The target is a NifU family protein from Cryobacterium, possibly a single domain of it.

Target sequence: MIPLHPEAVHDRPEALRWAMPPGSLGFTGAVRSAPGDLGRLLDTGVLTGLTVGAGSVTTCLSATCSWSSEGAAVRSALHAALENPAEWVPAVAGTPGTRDADLAVAARTVLSGRVGDFIRSHGGVVELVSAHDEVVTVRLTGSCSGCPAVGFTLHARVERALRDLHPGLRSLVAV

Starting binder sequence: SRRERRKLMRELVKLLASLYHVKGLTEEELRKKVRFYAKTLMGDDSDEFVEEMYQKVKEKIAQ

This is the structural model for those sequences.
Amino acid sequence: MIPLHPEAVHDRPEALRWAMPPGSLGFTGAVRSAPGDLGRLLDTGVLTGLTVGAGSVTTCLSATCSWSSEGAAVRSALHAALENPAEWVPAVAGTPGTRDADLAVAARTVLSGRVGDFIRSHGGVVELVSAHDEVVTVRLTGSCSGCPAVGFTLHARVERALRDLHPGLRSLVAV
Amino acid sequence: SRRERRKLMRELVKLLASLYHVKGLTEEELRKKVRFYAKTLMGDDSDEFVEEMYQKVKEKIAQ
Repeated sequence: MIPLHPEAVHDRPEALRWAMPPGSLGFTGAVRSAPGDLGRLLDTGVLTGLTVGAGSVTTCLSATCSWSSEGAAVRSALHAALENPAEWVPAVAGTPGTRDADLAVAARTVLSGRVGDFIRSHGGVVELVSAHDEVVTVRLTGSCSGCPAVGFTLHARVERALRDLHPGLRSLVAV
Repeated sequence: SRRERRKLMRELVKLLASLYHVKGLTEEELRKKVRFYAKTLMGDDSDEFVEEMYQKVKEKIAQ
């Protein structure tokens, strides 16, 4: 069993970096899909991001979750996924059968990046609901959800950033 | 469950004891890591629980 040592990520309480022996996976970068329960955590949005580094994997939780409640399950899912390293699929501009996964990766990247930071700095919470058939659905809650002018601006910013990463994007829907 | 929680405790105690030896942690550094693991992976960072977990790690180190 590969040892996993959780480490805090500075100023990122939603993230844990799991230190592990280098070369446990055959790639670095964002992950499109993972086997087993780890993949399900990505697909359901409990994890908003999964990135492989040179001797670590970084997992980001949804804003509606906490490490105190999810940590054990994420650790177990990660251990199981690492037993099947060939089943991990890196985020790559891709084959036709993987477009929804690529779209989900792009959406998670945008929501965890500068645009997401802007939303959170204004007291908002944004979460990925789905990414399918070139349509991304997000849920915006918190102090931003009741103001039409703020909501329009955030929608436009998210959509622009998504389209920059995924030019095939058809639309962004807020629920 | 209490059974799965006890199993997790044993796994984390072994992991922390191994880390102590490999990294040469001071007791202060070990105590900080025990608190971090207790909070993030067991959901309990009360002083009583952290001290209990720390003592189990110390016992494992001594084996």

All structures and effects of edits described here come from computational prediction, not from measurement.

The first design is V22E/Y37E/T40V. On the binder's second helix, Tyr37 hydrogen-bonds to target His5 and rests on Pro6, while Thr40 grazes target Trp67, Ser68, Gly71 and Ala72. Val22, on the first helix, has no steady contact. The edits are predicted to weaken binding greatly, and no reliable pose emerges. Losing the tyrosine ring may matter, but the three effects cannot be separated.

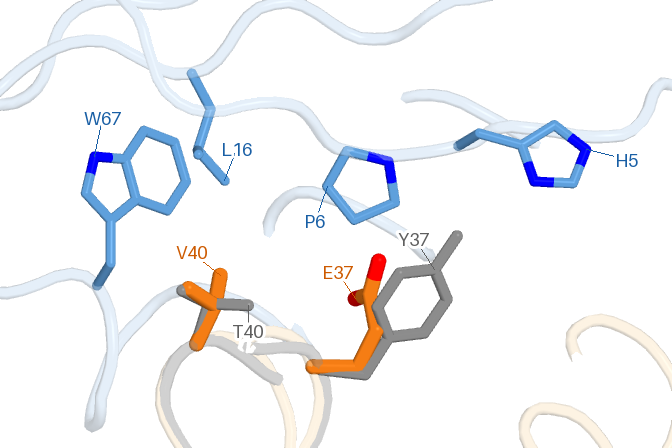
Y37E and T40V on the earlier pose near target His5, Pro6, Leu16 and Trp67, with old side chains gray, new ones orange and target residues blue. Each close-up shows one of several predicted models, with close polar atoms joined by dashes; the description keeps to bonds found in a majority of the models.

Next comes E11Q/K39R/L41A. Binder Glu11, on the first helix, forms a salt bridge with target Arg75. On the second, Lys39 brushes target Ser68, and Leu41 lies against target Pro6, Trp18, Gly71 and Arg75. The calculation strongly disfavors this design and leaves its placement uncertain. Removing both a charge pair and a hydrophobic anchor plausibly costs too much.

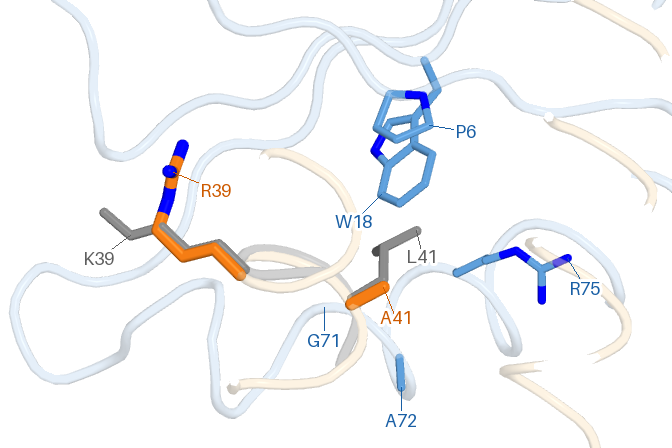
L41A and K39R on the earlier pose, with target Pro6, Trp18, Gly71, Ala72 and Arg75.

E11S/L19V/G43S changes the binder's salt-bridging Glu11, the first-helix Leu19 that sits against target His5, and the loop residue Gly43, which skims target Ser68. The result is a predicted loss, without a dependable pose. Serine and valine may be too short to reach the old partners.

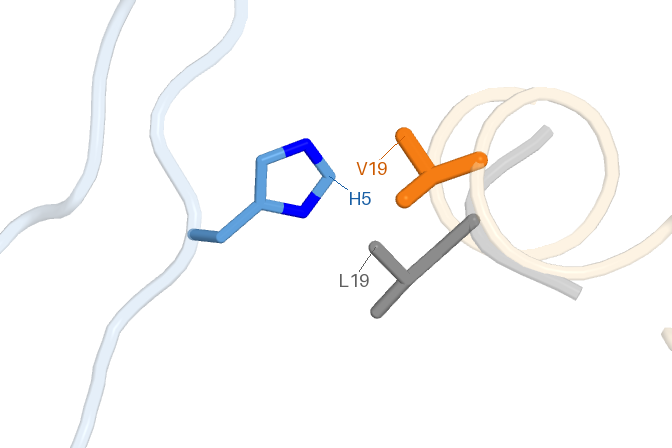
L19V on the earlier pose, beside target His5.

E11A alters only the binder's Glu11, the partner of target Arg75. By the model, this design is far less likely to bind, and it has no settled position. Alanine cannot form a salt bridge, so the charge pair appears important.

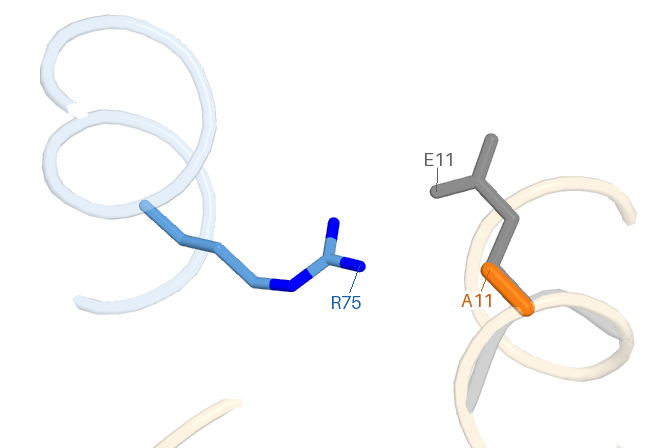
E11A on the earlier pose, beside target Arg75.

T40G removes the binder side chain that lightly touches the target helix around Trp67 and Ser68. A large predicted loss follows, with no trustworthy pose. Such light contacts hardly explain it, though glycine's flexibility may destabilize the binder's second helix.

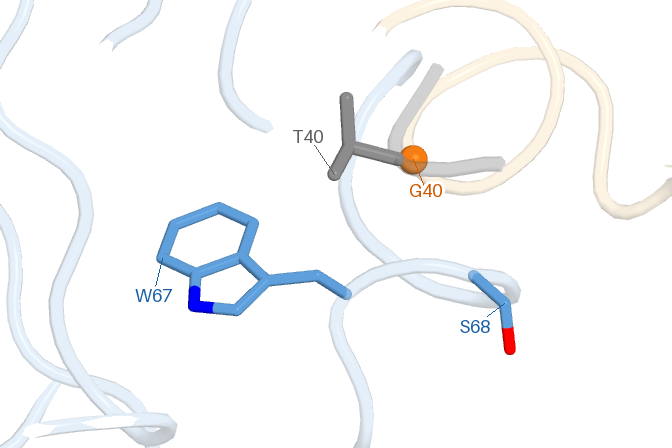
T40G on the earlier pose, near target Trp67 and Ser68.

L15I swaps the binder's first-helix Leu15, which leans on target His5, for its isomer. This is predicted to strengthen binding greatly, and it becomes the baseline. Ile15 touches target Pro3 as well as His5, and binder Ser18, Leu19 and Val22 all meet target Ile2. Broader packing along the target's N-terminus probably outweighs the loss of binder Tyr37's hydrogen bond to His5.

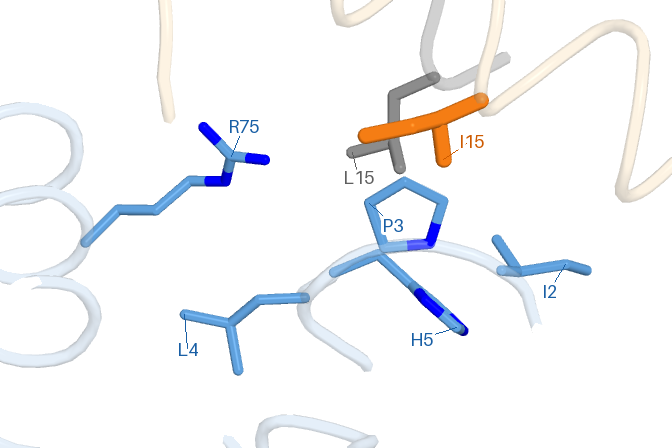
L15I with target Ile2, Pro3, Leu4, His5 and Arg75.

In S18H/Y37H/L41F, the binder residues replaced are Ser18, against target Ile2; Tyr37, against target His5 and Pro6; and Leu41, against target Pro6, Trp18, Gly71 and Arg75. The design is heavily disfavored by the calculation and cannot be placed with confidence. With three contact points reshaped together, the cause remains open.

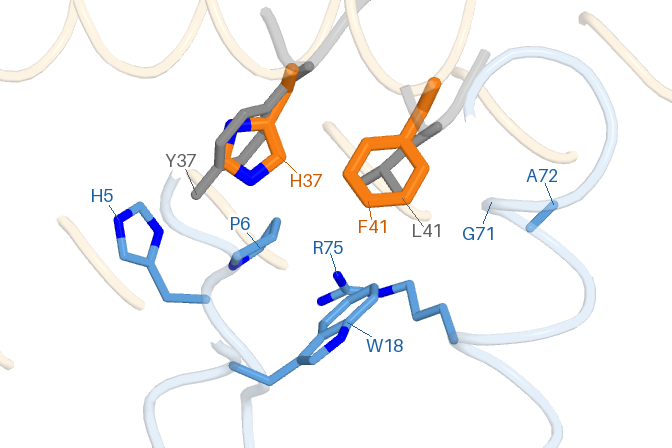
L41F and Y37H with target His5, Pro6, Trp18, Gly71, Ala72 and Arg75.

Y37R replaces just the binder ring lying on target His5 and Pro6. Predicted binding weakens sharply, and the pose is unresolved. A flexible, charged arginine probably cannot reproduce tyrosine's broad contact with those two rings.

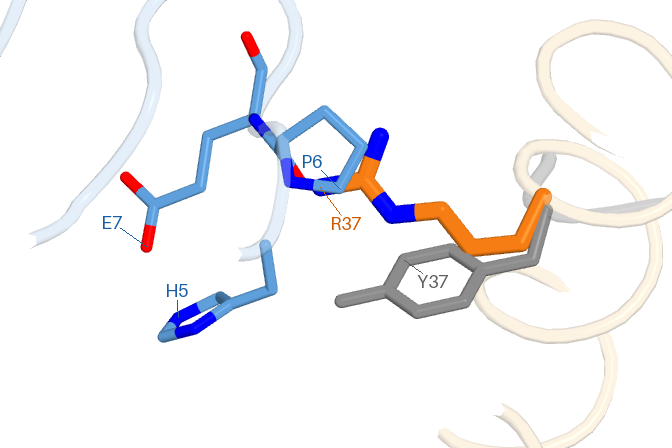
Y37R on the earlier pose, near target His5, Pro6 and Glu7.

I15D puts an acid where the binder's Ile15 packs against target Pro3 and His5. It brings a large predicted gain and is carried forward. Asp15 still touches His5 and adds a second salt bridge to target Arg75. Binder Leu12 now packs against that arginine, and binder Tyr37 regains its hydrogen bond to His5, while the contacts with target Ile2 disappear. Position 15 seems able to help in two ways, with charge pairing worth more than N-terminal packing.

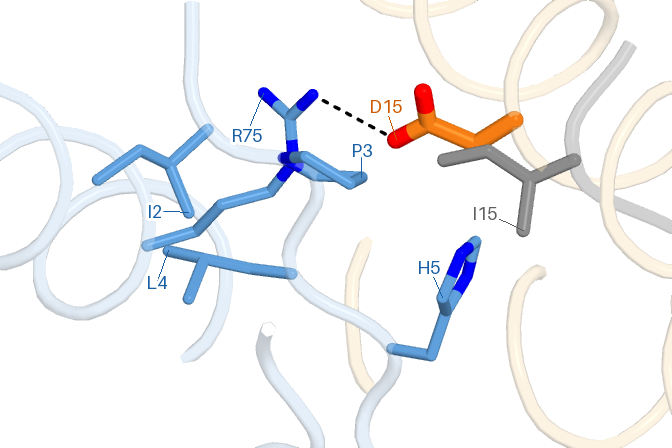
I15D with target Ile2, Pro3, Leu4, His5 and Arg75.

L19Y enlarges the binder's Leu19, which rests on target His5. By the model, the design is less likely to bind than the baseline. Tyr19 keeps that contact and hydrogen-bonds to target Glu7, and binder Lys33 bonds to the backbone of target Pro6. These additions do not explain the result, but they show that more hydrogen bonds need not help.

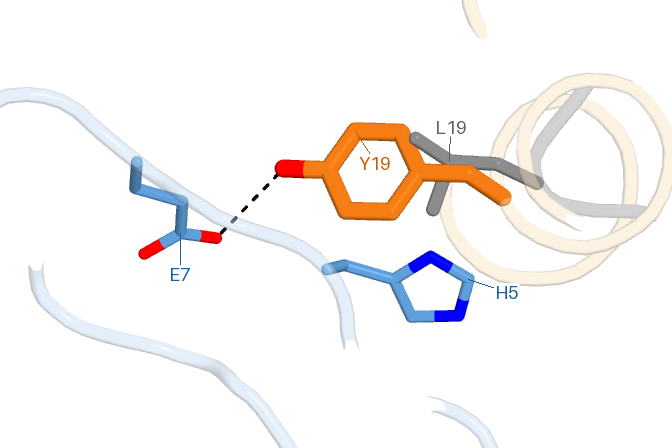
L19Y beside target His5 and Glu7.

Y20M/V22E/T40N changes two first-helix binder residues without steady target contacts, along with Thr40, which now packs against target Trp67. The calculation favors the combination, making it the new baseline. Met20 has no steady contact, Glu22 grazes target His5, Asn40 stays against Trp67, and binder Leu41 loses touch with target Arg75. These small shifts offer no clear explanation, and no single edit can take the credit.

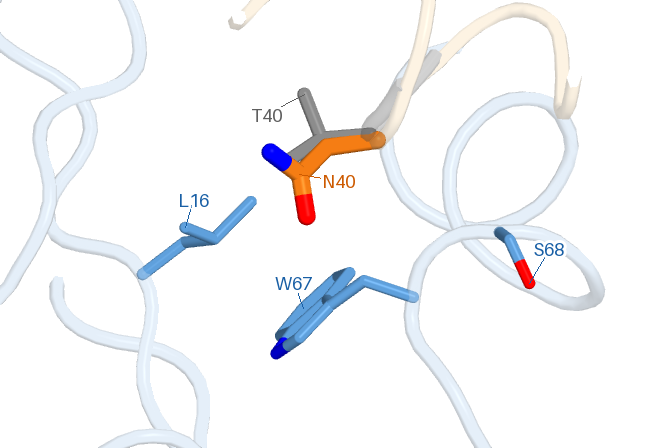
T40N near target Leu16, Trp67 and Ser68.

F36L/N40W/L41F reworks the binder's second helix, where Phe36 covers target Pro6, Glu7, Ala8 and Leu16, Asn40 meets target Trp67, and Leu41 sits on target Trp18 and Gly71. Predicted binding is essentially unchanged, so the baseline stays. Leu36 makes no steady contact, but Trp40 takes over the vacated patch while still touching Trp67. Phe41 keeps the leucine's partners and adds target Pro6, Leu16 and Arg75, and binder Tyr37 loses its hydrogen bond. One aromatic ring apparently stands in for another from a helical turn away.

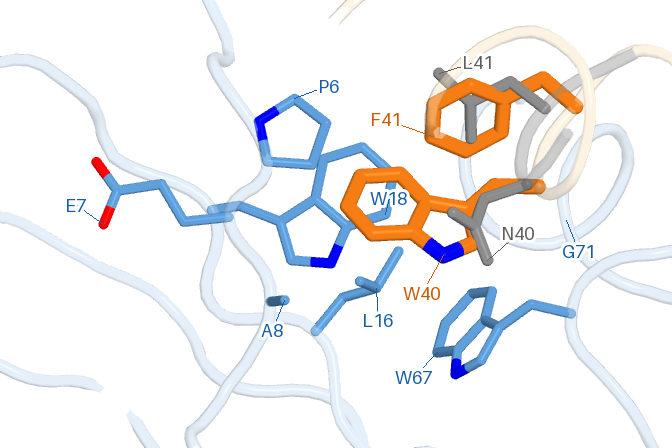
N40W and L41F with target Pro6, Glu7, Ala8, Leu16, Trp18, Trp67 and Gly71.

N40I puts a branched hydrophobic side chain where the binder's Asn40 meets target Trp67. It is predicted to weaken binding. Ile40 retains that contact, while target Arg75 gains binder Leu41 as a neighbor and loses the first-helix Leu8. The cause is unclear, but hydrophobicity alone seems insufficient here.

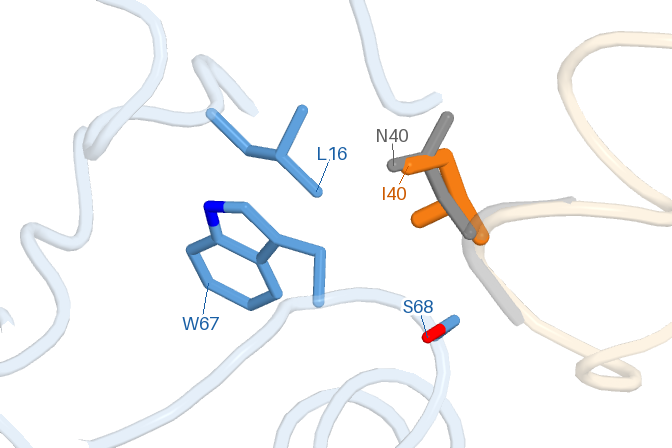
N40I near target Leu16, Trp67 and Ser68.

E11Q/L19M/Y37E changes the binder's Glu11, paired with target Arg75; Leu19, on target His5; and Tyr37, which bonds to His5 and lies on Pro6. The predicted loss is large. Gln11 offers Arg75 only a hydrogen bond, Met19 stays on His5, and Glu37 keeps Pro6 but loses His5. Binder Leu8 picks up target Ala72. The earlier single edits at positions 11 and 37 suggest that both the missing charge and the missing ring may contribute.

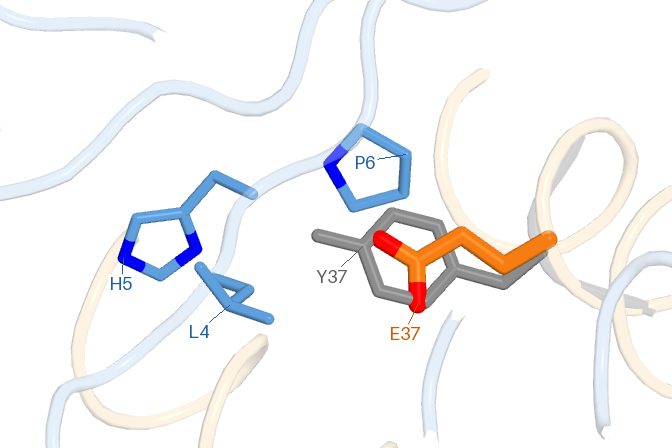
Y37E beside target Leu4, His5 and Pro6.

N40Y places a ring at the binder's Asn40, next to target Trp67. The calculation disfavors it. Tyr40 touches only Trp67, so the contacts give no clear reason. Perhaps a large ring has little to offer here while binder Phe36 occupies the neighboring patch.

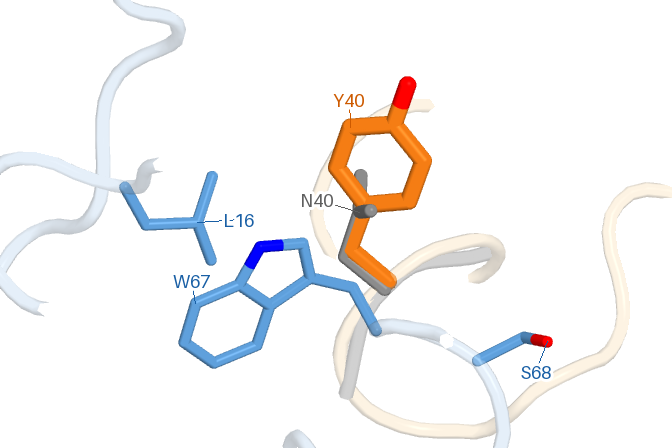
N40Y near target Leu16, Trp67 and Ser68.

L12N makes a polar residue of the binder's Leu12, which packs against target Arg75. The model rates this design less likely to bind. Asn12 hydrogen-bonds to Arg75, but binder Asp15 loses its salt bridge and binder Leu8 shifts from Arg75 to target Ala72. Binder Asp15 and Glu22 now hydrogen-bond to target His5 in place of Tyr37. Leucine probably helps position the arginine for pairing with both acids.

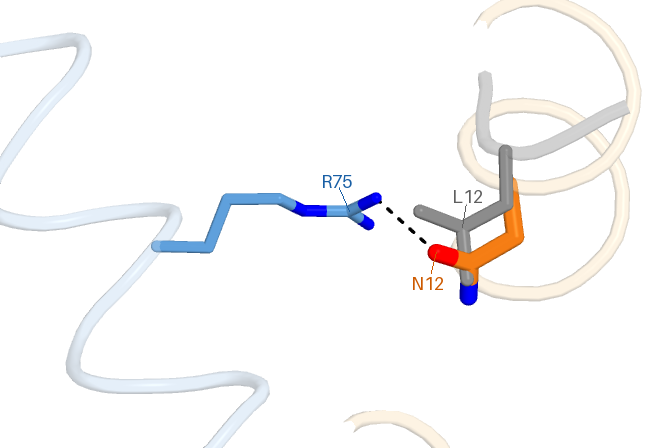
L12N beside target Arg75.

The best design overall carries L15D/Y20M/V22E/T40N relative to the start. It is predicted to bind far more strongly, with a confidently modelled interface.

Final binder sequence: SRRERRKLMRELVKDLASLMHEKGLTEEELRKKVRFYAKNLMGDDSDEFVEEMYQKVKEKIAQ

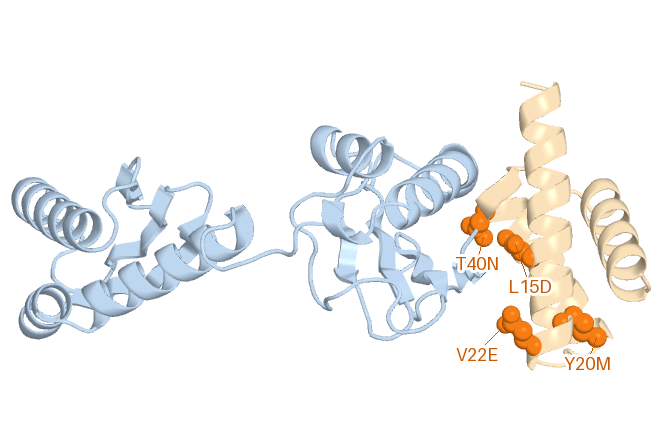
The final complex, with the target pale blue, the binder pale orange and side chains that differ from the start as orange spheres.

The predictions favor a binder that surrounds target Arg75 with both charge and packing. Acids at binder positions 11 and 15 form the salt bridges, while Leu8 and Leu12 lie against the arginine. They also favor tyrosine at binder position 37, bonding to target His5 and resting on Pro6, and leucine over tyrosine at position 19 beside His5.

The target patch of Pro6, Glu7, Ala8 and Leu16 appears to suit an aromatic ring, supplied by binder Phe36 or, with accompanying edits, Trp40. Binder Leu41 provides hydrophobic cover for target Trp18 and Gly71. With Phe36 present, asparagine at binder position 40 is preferred to isoleucine or tyrosine against target Trp67.

The calculations argue against removing the charge at binder position 11, replacing Tyr37 with a charged residue, putting glycine at 40, or trading Leu12's packing for a hydrogen bond.